Biochemist: The target is a 2'-5' RNA ligase family protein from Rhodococcus.

Target sequence: MAGYEGITIALALTPGFDSLLERARHLAPTAVRPLPAHITIAMPFLSLSEVKRGTLNELSDLVSEVMPTHVEGRKLVASDRGFLGVEVPEFTPVLERVQAKWPALTPYDGRYGDESRPHVTISTKAEPSQLETLRELADVALPLTSAVMGPVVVTMEGGQWRLVGAEVG

Starting minibinder: MKKEKKKFKKRIEDLEEMADDAQKPEVKAIINFVKSYYQAAYSLLGDDDDEEDKKFVKNIDKFYKKGMKIIKKLAK

Predicted starting complex, target first:
């Protein structure tokens, strides 16, 4: 996560996928981040100094009418770089609203291209044999449904998430 | 906002106790995330009763209520 220091991330939690991620982490601990299951809405989001009560209120208001109360994960998406995720297309309007409000934001800092479509990440750097194992695990577990909690904004420091406010106040 | 800050502080204490008592790891994780969110919110609250602060409190309360429903459902 070295490229994310000093940025913020807007995201929503999807706890219904946490059980899958825990099992995936048991099977491939170096490939599965020890983070709660989530959908990234914007990464990077605004700078840390720009994210205050007013901005958090704006984000919440902006997405409140389009953010689903639940999502269903049915299909996997993978890359040759070891990424595996569960597609959550129901979040497309959420991402679109945020991008329209803040058009200067660059989704995933441009790193993932079309792979920046809304998803819940399972792995980020699985070796090919790990990826095959994780895909088989996920295929058996899907479809999954999750409640959606958010939006929330976090910052990255030292490879860990920190909620905005806890470190600046 | 003094009343709201006291409410936040009480909820942080309650969530701390709930996290200590939680038996399922996924439930404990959600409780700790909601607690951390309240800690961050507490640090952002001003002392004034302006509309921005009132709206912020309402949004934090929505997050808390949804979190509590999810925690109850998963704990069973």
């Amino acid at each position: 996560m070295a490229g994310y220091e000093g940025i913020t991330i807007a995201l929503a939690l999807t706890p219904g996928f946490d059980s899958l991620l825990e099992r995936a982490r048991h099977l491939a601990p170096t490939a599965v981040r020890p983070l709660p299951a989530h959908i990234t809405i914007a990464m990077p989001f605004l700078s840390l100094s720009e994210v205050k009560r007013g901005t958090l209120n704006e984000l919440s208001d902006l997405v409140s009418e389009v953010m689903p109360t639940h999502v269903e994960g049915r299909k996997l998406v993978a890359s040759d770089r070891g990424f595996l995720g569960v597609e959550v297309p129901e979040f497309t309007p959420v991402l679109e609203r945020v991008q329209a409000k803040w058009p200067a934001l660059t989704p995933y800092d441009g790193r993932y291209g079309d792979e920046s479509r809304p998803h819940v990440t399972i792995s980020t750097k699985a070796e090919p044999s790990q990826l095959e194992t994780l895909r088989e695990l996920a295929d058996v577990a899907l479809p999954l449904t999750s409640a959606v909690m958010g939006p929330v904004v976090v910052t990255m420091e030292g490879g860990q998430w920190r909620l905005v406010g806890a470190e600046v106040g | 906002m003094k009343k709201e800050k006291k409410k936040f502080k009480k909820r942080i204490e309650d969530l701390e106790e709930m996290a200590d008592d939680a038996q399922k790891p996924e439930v404990k994780a959600i409780i700790n995330f909601v607690k951390s969110y309240y800690q961050a919110a507490y640090s952002l609250l001003g002392d004034d009763d302006d509309e921005e602060d009132k709206k912020f409190v309402k949004n934090i309360d929505k997050f808390y209520k949804k979190g509590m429903k999810i925690i109850k459902k998963l704990a069973k």

The structures and binding effects are all computed, not measured, and may be mistaken. What does V34M do in the binder's second helix?

Structural biologist: Predicted affinity is essentially unchanged. Valine only grazes target Met149, and the longer methionine does no more. The starting sequence remains the working design.

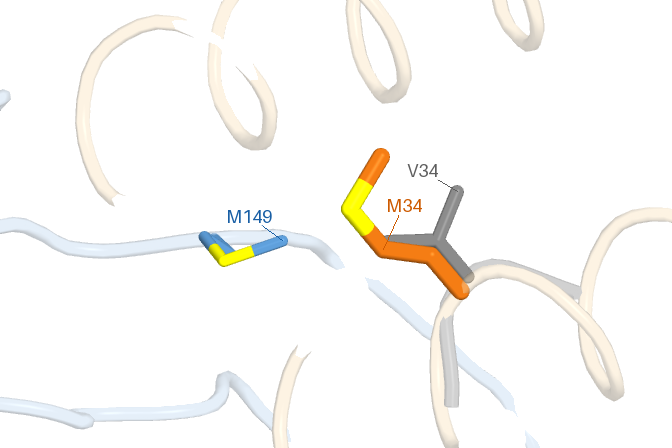
V34M beside target Met149, with the old side chain in gray, the new one in orange and the target in blue. Here and below, any dashes link polar atoms that lie close in one sampled model; the text follows the consensus of the predictions, so the two can differ.

Biochemist: What about K55R, in the third helix?

Structural biologist: It comes out about level by the score. Lysine and arginine both lie against target Asn57 and form a salt bridge with target Asp61, so either positive side chain seems to serve. Lys55 stays.

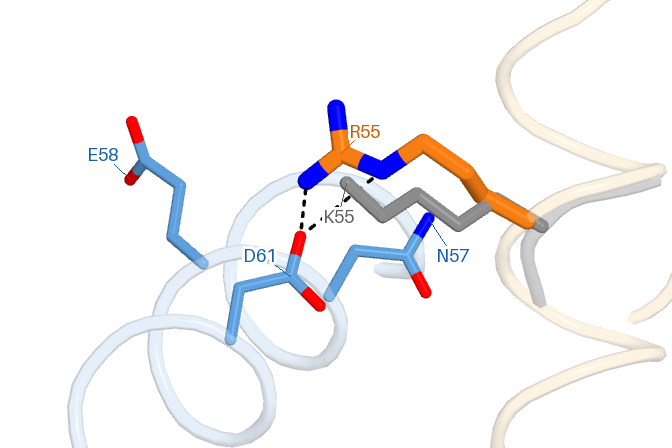
K55R with target Asn57, Glu58 and Asp61.

Biochemist: And reversing a charge on that helix with E52K?

Structural biologist: That is expected to hurt. Binder Glu52 forms a salt bridge with target Arg53 and hydrogen bonds with target Gly54 and Asn57. Lysine would plausibly repel the arginine, but this variant cannot be placed reliably, so its contacts are unknown. Glu52 stays.

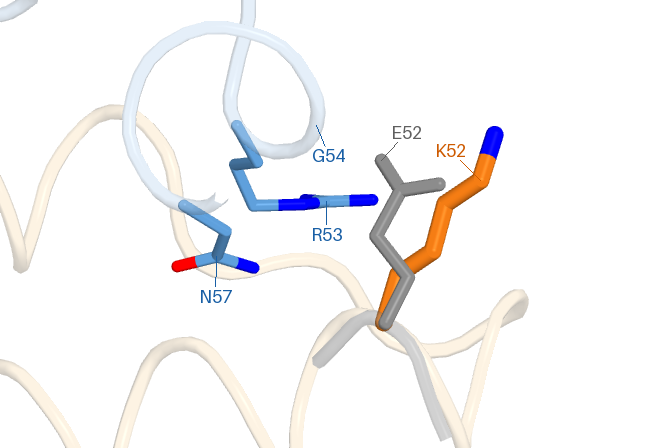
E52K with target Arg53, Gly54 and Asn57.

Biochemist: How does D53N fare, one position along?

Structural biologist: It gives a large predicted gain and enters the working design. Binder Asp53 has a salt bridge to target Arg53; asparagine replaces it with a hydrogen bond and still rests against the arginine. Binder Ser43 also settles against target Gly165, while binder Glu52 loses its bond to target Gly54. Perhaps a neutral amide suits this acidic stretch of the binder better than another charge, but the contacts don't explain so large an effect.

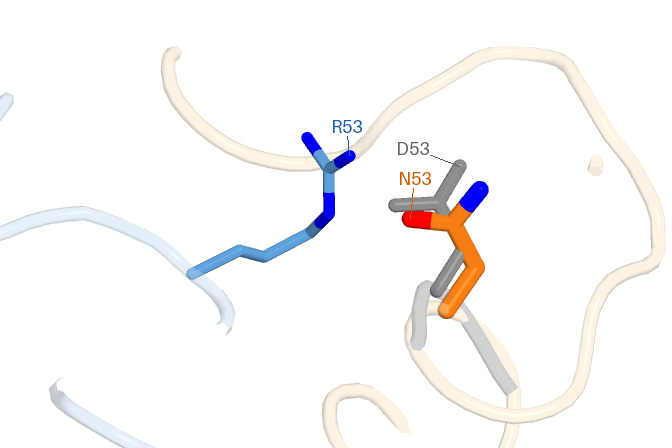
D53N beside target Arg53.

Biochemist: What happens with S36A+N59R?

Structural biologist: Predicted affinity decreases sharply, and the pair is dropped. On the third helix, binder Asn59 hydrogen-bonds to target Asn57, whereas arginine lies against target Ser60 instead. On the second, Ser36 brushes target Leu163 and Ala166, and alanine reaches only the leucine. The lost hydrogen bond may matter, but the two mutations can't be judged separately.

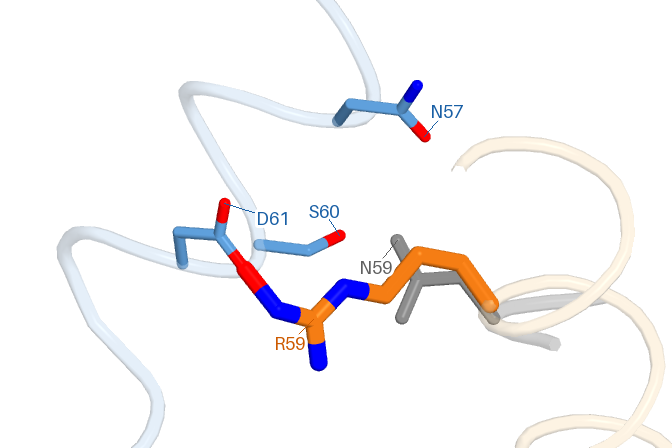
N59R with target Asn57, Ser60 and Asp61.

Biochemist: And L44A, near the end of the second helix?

Structural biologist: It is a large predicted loss, so Leu44 stays. The leucine sits against target Gly165, and its backbone hydrogen-bonds to target Arg53. Alanine touches target Ala166 instead, and binder Ser43 also loses its hold on Gly165. The larger side chain probably keeps this end of the helix seated.

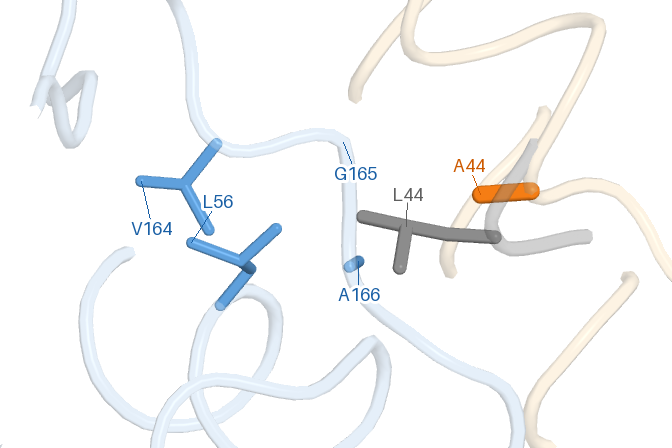
L44A with target Leu56, Val164, Gly165 and Ala166.

Biochemist: What does D14E+N59R give?

Structural biologist: That variant is far inferior by the score and is set aside. Binder Asp14, in the first helix, has no persistent target contact, while Asn59 bonds to target Asn57. There is no dependable model of the new arrangement. Suspicion falls on N59R, now shared by two large losses, although it never appears alone.

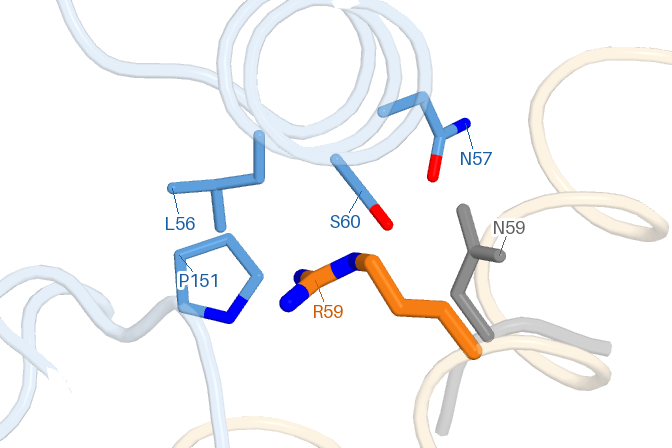
N59R with target Leu56, Asn57, Ser60 and Pro151.

Biochemist: How about E52N+N53M?

Structural biologist: Predicted affinity decreases, and neither mutation is kept. Binder Asn52 hydrogen-bonds to target Asn57 but lacks glutamate's salt bridge to target Arg53. Binder Met53 still touches that arginine, without asparagine's hydrogen bond. Binder Asp48 picks up a salt bridge to it, which apparently doesn't make up for losing two polar partners.

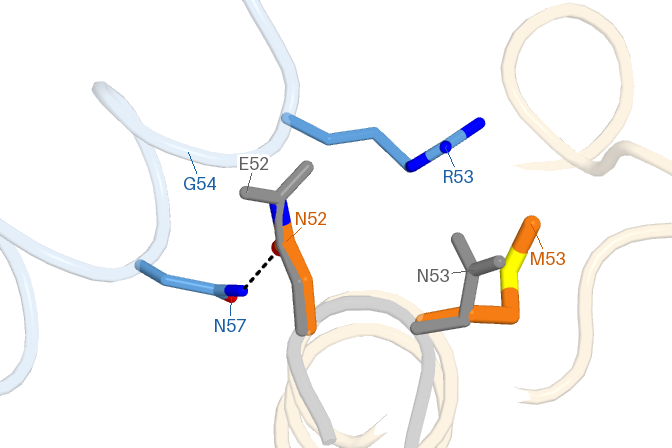
E52N+N53M with target Arg53, Gly54 and Asn57.

Biochemist: What about S36R+A40H, a turn apart on the second helix?

Structural biologist: The pair is expected to hurt badly and is discarded. Binder Ala40 fits against target Leu163, Gly165 and Ala166, and Ser36 skims the same stretch. The variant's placement is too uncertain to read contacts from, but two bulky side chains may not fit where the helix passes so close.

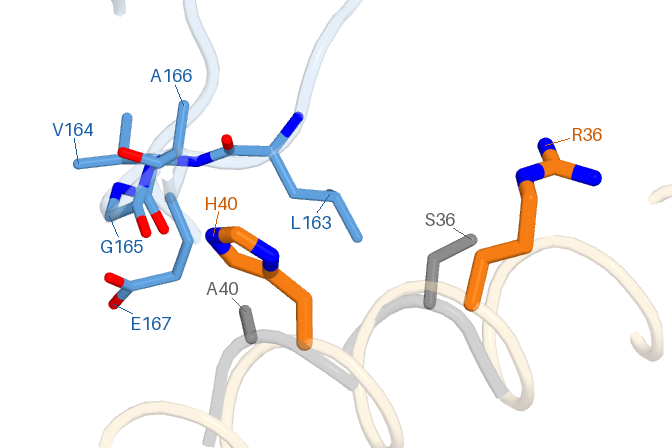
S36R+A40H with target Leu163, Val164, Gly165, Ala166 and Glu167.

Biochemist: And L44K?

Structural biologist: Predicted affinity falls steeply, so leucine remains. Lysine preserves the backbone bond to target Arg53 and touches target Val164 and Gly165. However, binder Ala40, Ser43 and Asn53 each lose a packing contact. Taken with the alanine result, this suggests that the position needs nonpolar bulk, and that the backbone bond alone is not enough.

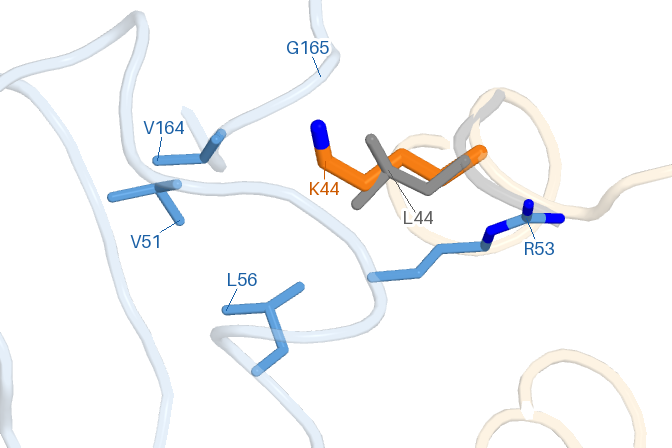
L44K with target Val51, Arg53, Leu56, Val164 and Gly165.

Biochemist: What does G46D do in the loop after that helix?

Structural biologist: It brings a predicted loss, and Gly46 stays. Glycine hardly reaches target Arg53, whereas aspartate forms a salt bridge with it, and binder Ser43 loses its packing against target Gly165. The contacts don't readily explain the result; the loop may need glycine's flexibility.

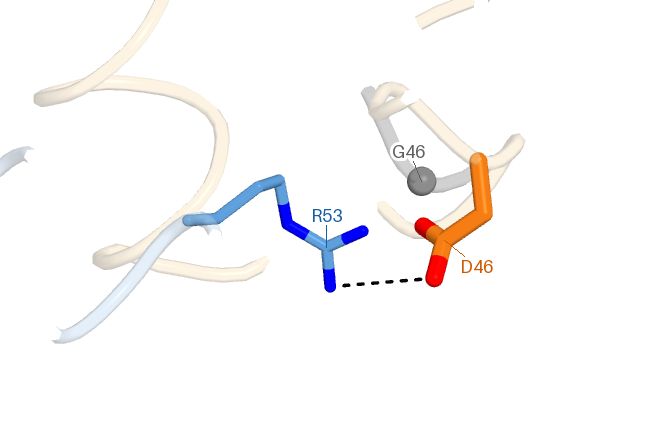
G46D beside target Arg53.

Biochemist: How does A29M+S43N compare?

Structural biologist: Predicted affinity increases, and both join the working design. Early in the second helix, binder Ala29 has no lasting contact, but methionine reaches target Pro34, Leu35 and Pro36, a nonpolar loop patch suited to it. At the other end, Asn43 hydrogen-bonds to the backbone of target Gly165 and Ala166, where serine bonds only to Gly165. Binder Pro25, Glu26 and Ile30 also gain contacts along the target helix bearing Asp18 and Glu22. Either mutation, or both, could be responsible.

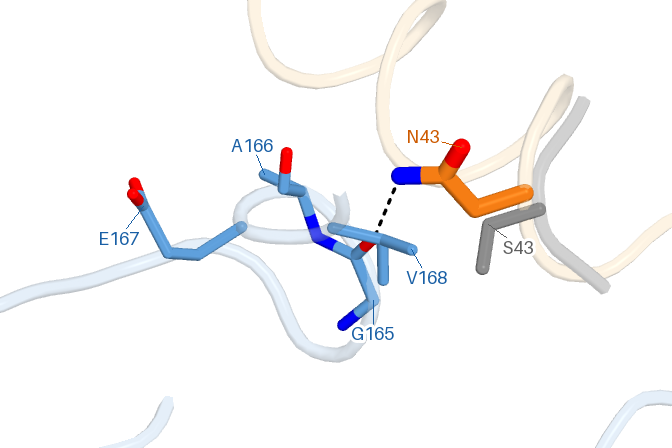
S43N with target Gly165, Ala166, Glu167 and Val168.

Biochemist: And G67A+I70V, in the third helix?

Structural biologist: This variant is superior by the score and becomes the working design. Binder Ala67, like glycine, only brushes target Met149. Val70 keeps isoleucine's contacts with target Pro15 and Met149 but gives up Ala147. No new contact accounts for the gain. Alanine generally stabilizes a helix relative to glycine, which might contribute, though its effect isn't isolated.

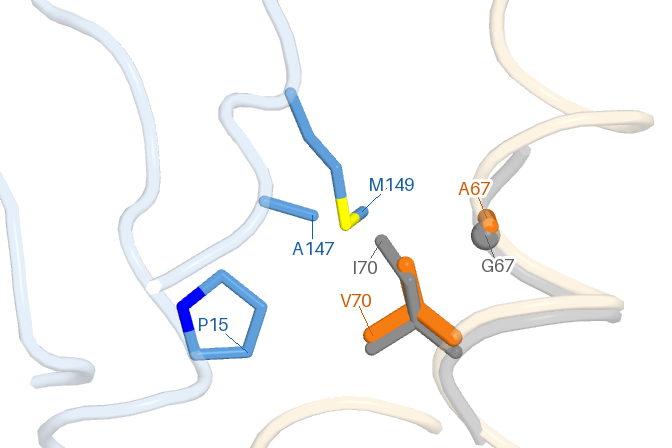
G67A+I70V with target Pro15, Ala147 and Met149.

Biochemist: What comes of I30V+L74G?

Structural biologist: There is little predicted change, and the pair isn't adopted. Binder Ile30 rests on target Pro15, Asp18 and Pro36, while valine just skims the first two. Gly74, in the third helix, loses leucine's contact with Pro15. These contacts seem dispensable, unless the two mutations offset each other.

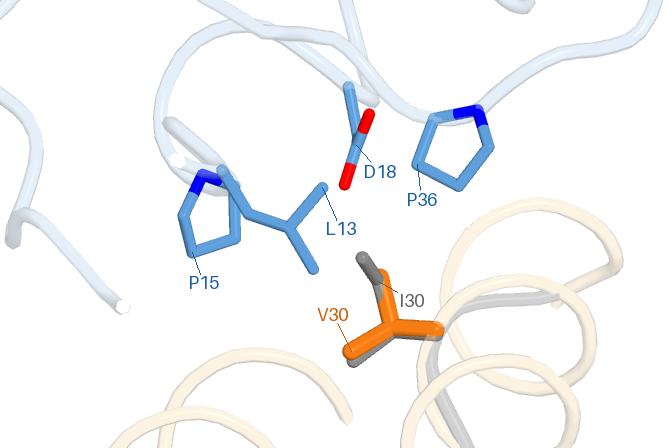
I30V with target Leu13, Pro15, Asp18 and Pro36.

Biochemist: What about K2E, in the first helix?

Structural biologist: It is roughly a tie by the score. Neither side chain engages the target consistently, which probably explains why the charge matters so little. Lys2 stays.

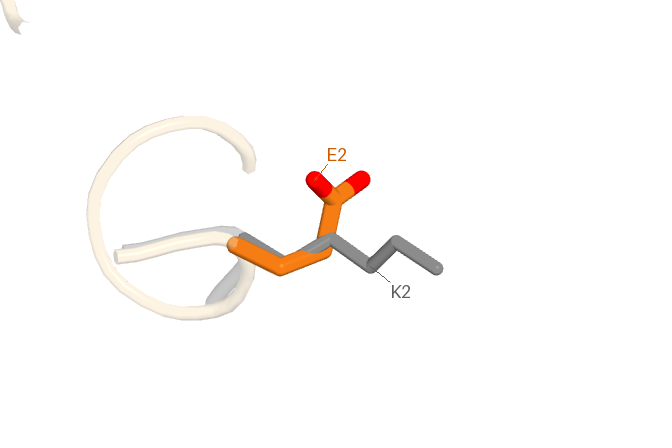
K2E, with no target residue near enough to draw.

Biochemist: And A41S, in the second?

Structural biologist: Predicted affinity holds about steady, and Ala41 is retained. Although its neighbor Ala40 is in the interface, neither alanine nor serine here makes a stable contact, so the added hydroxyl appears to have no partner on the target.

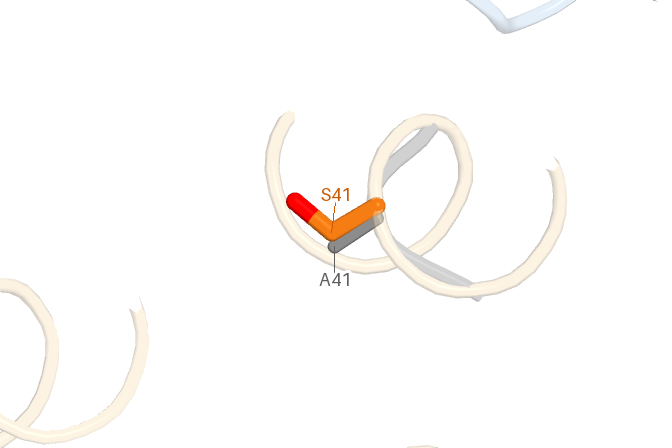
A41S, with no target residue within drawing range.

Biochemist: What does Q39L+A40L do?

Structural biologist: It produces a large predicted loss and is not carried forward. Binder Gln39 has no regular contact, and Leu39 only grazes target Ala166. Leu40 meets target Leu163 but loses alanine's fit against Gly165 and Ala166. As with histidine, a larger residue at 40 may hold the helix away, though both cases include a second mutation.

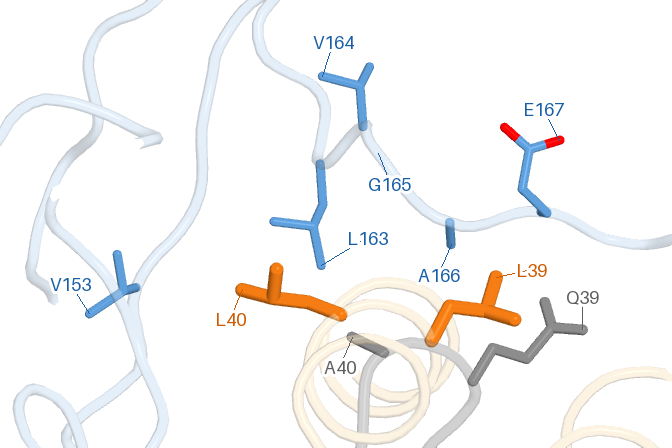
Q39L+A40L with target Val153, Leu163, Val164, Gly165, Ala166 and Glu167.

Biochemist: How does I30L fare?

Structural biologist: It is expected to help, and it goes into the working design. Isoleucine presses on target Pro15, Asp18 and Pro36, whereas leucine touches these and Leu13 only lightly. Binder Met29 gains target Arg25 and binder Phe56 gains target Asn57, while binder Phe33 loses target Trp161. Leucine's own contacts don't explain the gain. It favors helices more than beta-branched isoleucine does, and may let its neighbors settle differently.

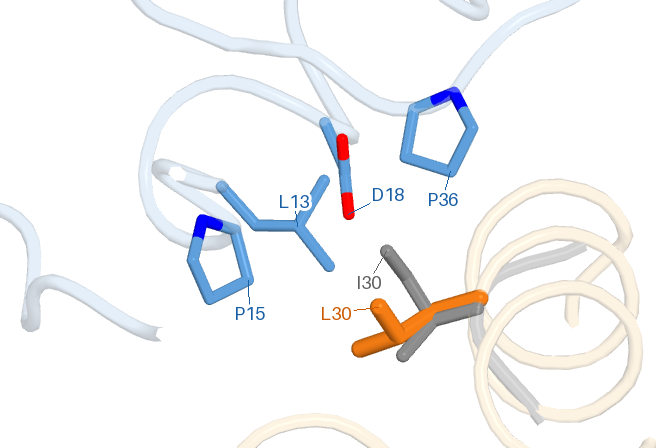
I30L with target Leu13, Pro15, Asp18 and Pro36.

Biochemist: Which design is best overall?

Structural biologist: The one carrying A29M+I30L+S43N+D53N+G67A+I70V. It shows a large predicted gain over the start, and its interface is modelled with confidence.

Final sequence: MKKEKKKFKKRIEDLEEMADDAQKPEVKMLINFVKSYYQAAYNLLGDDDDEENKKFVKNIDKFYKKAMKVIKKLAK

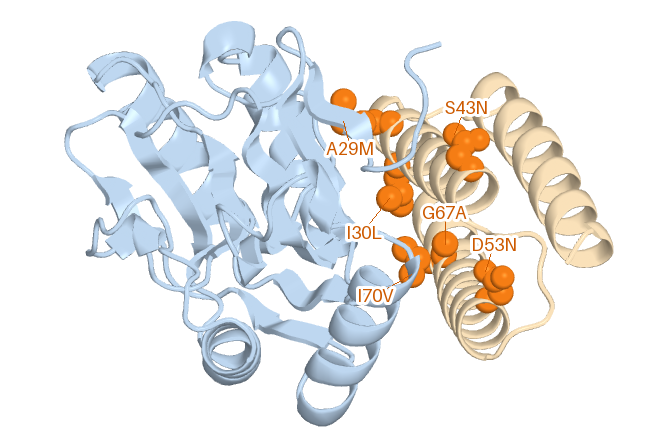
The final complex, with the target in pale blue, the binder in pale orange and side chains that differ from the start as orange spheres.

Biochemist: So what does this target want from a binder?

Structural biologist: The predictions favor two helices presenting a nonpolar center with polar contacts around it. Binder Phe33, Tyr37 and Phe63 cover the surface around target Leu13, Met149, Val152 and Leu163, and binder Phe56 lies against target Arg53, Leu56 and Asn57. No variant alters these aromatics, so their role is inferred from the structure alone.

On the binder's second helix, the favored pattern is small Ala40 against target Gly165 and Ala166, nonpolar Leu44 beside it, and leucine at 30. Met29, reaching the target's Pro34 to Pro36 loop, is favored together with Asn43, which bonds to target backbone.

On the third helix, the predictions favor acidic Glu52 and neutral Asn53 facing target Arg53, and Asn59 bonding to target Asn57. Either lysine or arginine at binder position 55 pairs with target Asp61. Farther along, binder Ala67 and Val70 are favored as a pair near target Met149.

The changes to avoid, by these predictions, are lysine at binder position 52, a small or charged residue at 44, aspartate in place of Gly46, and probably bulk at 40 or arginine at 59. More salt bridges are not automatically better: at target Arg53, exchanging one for a neutral hydrogen bond comes with a large predicted gain, while adding one from the loop comes with a predicted loss.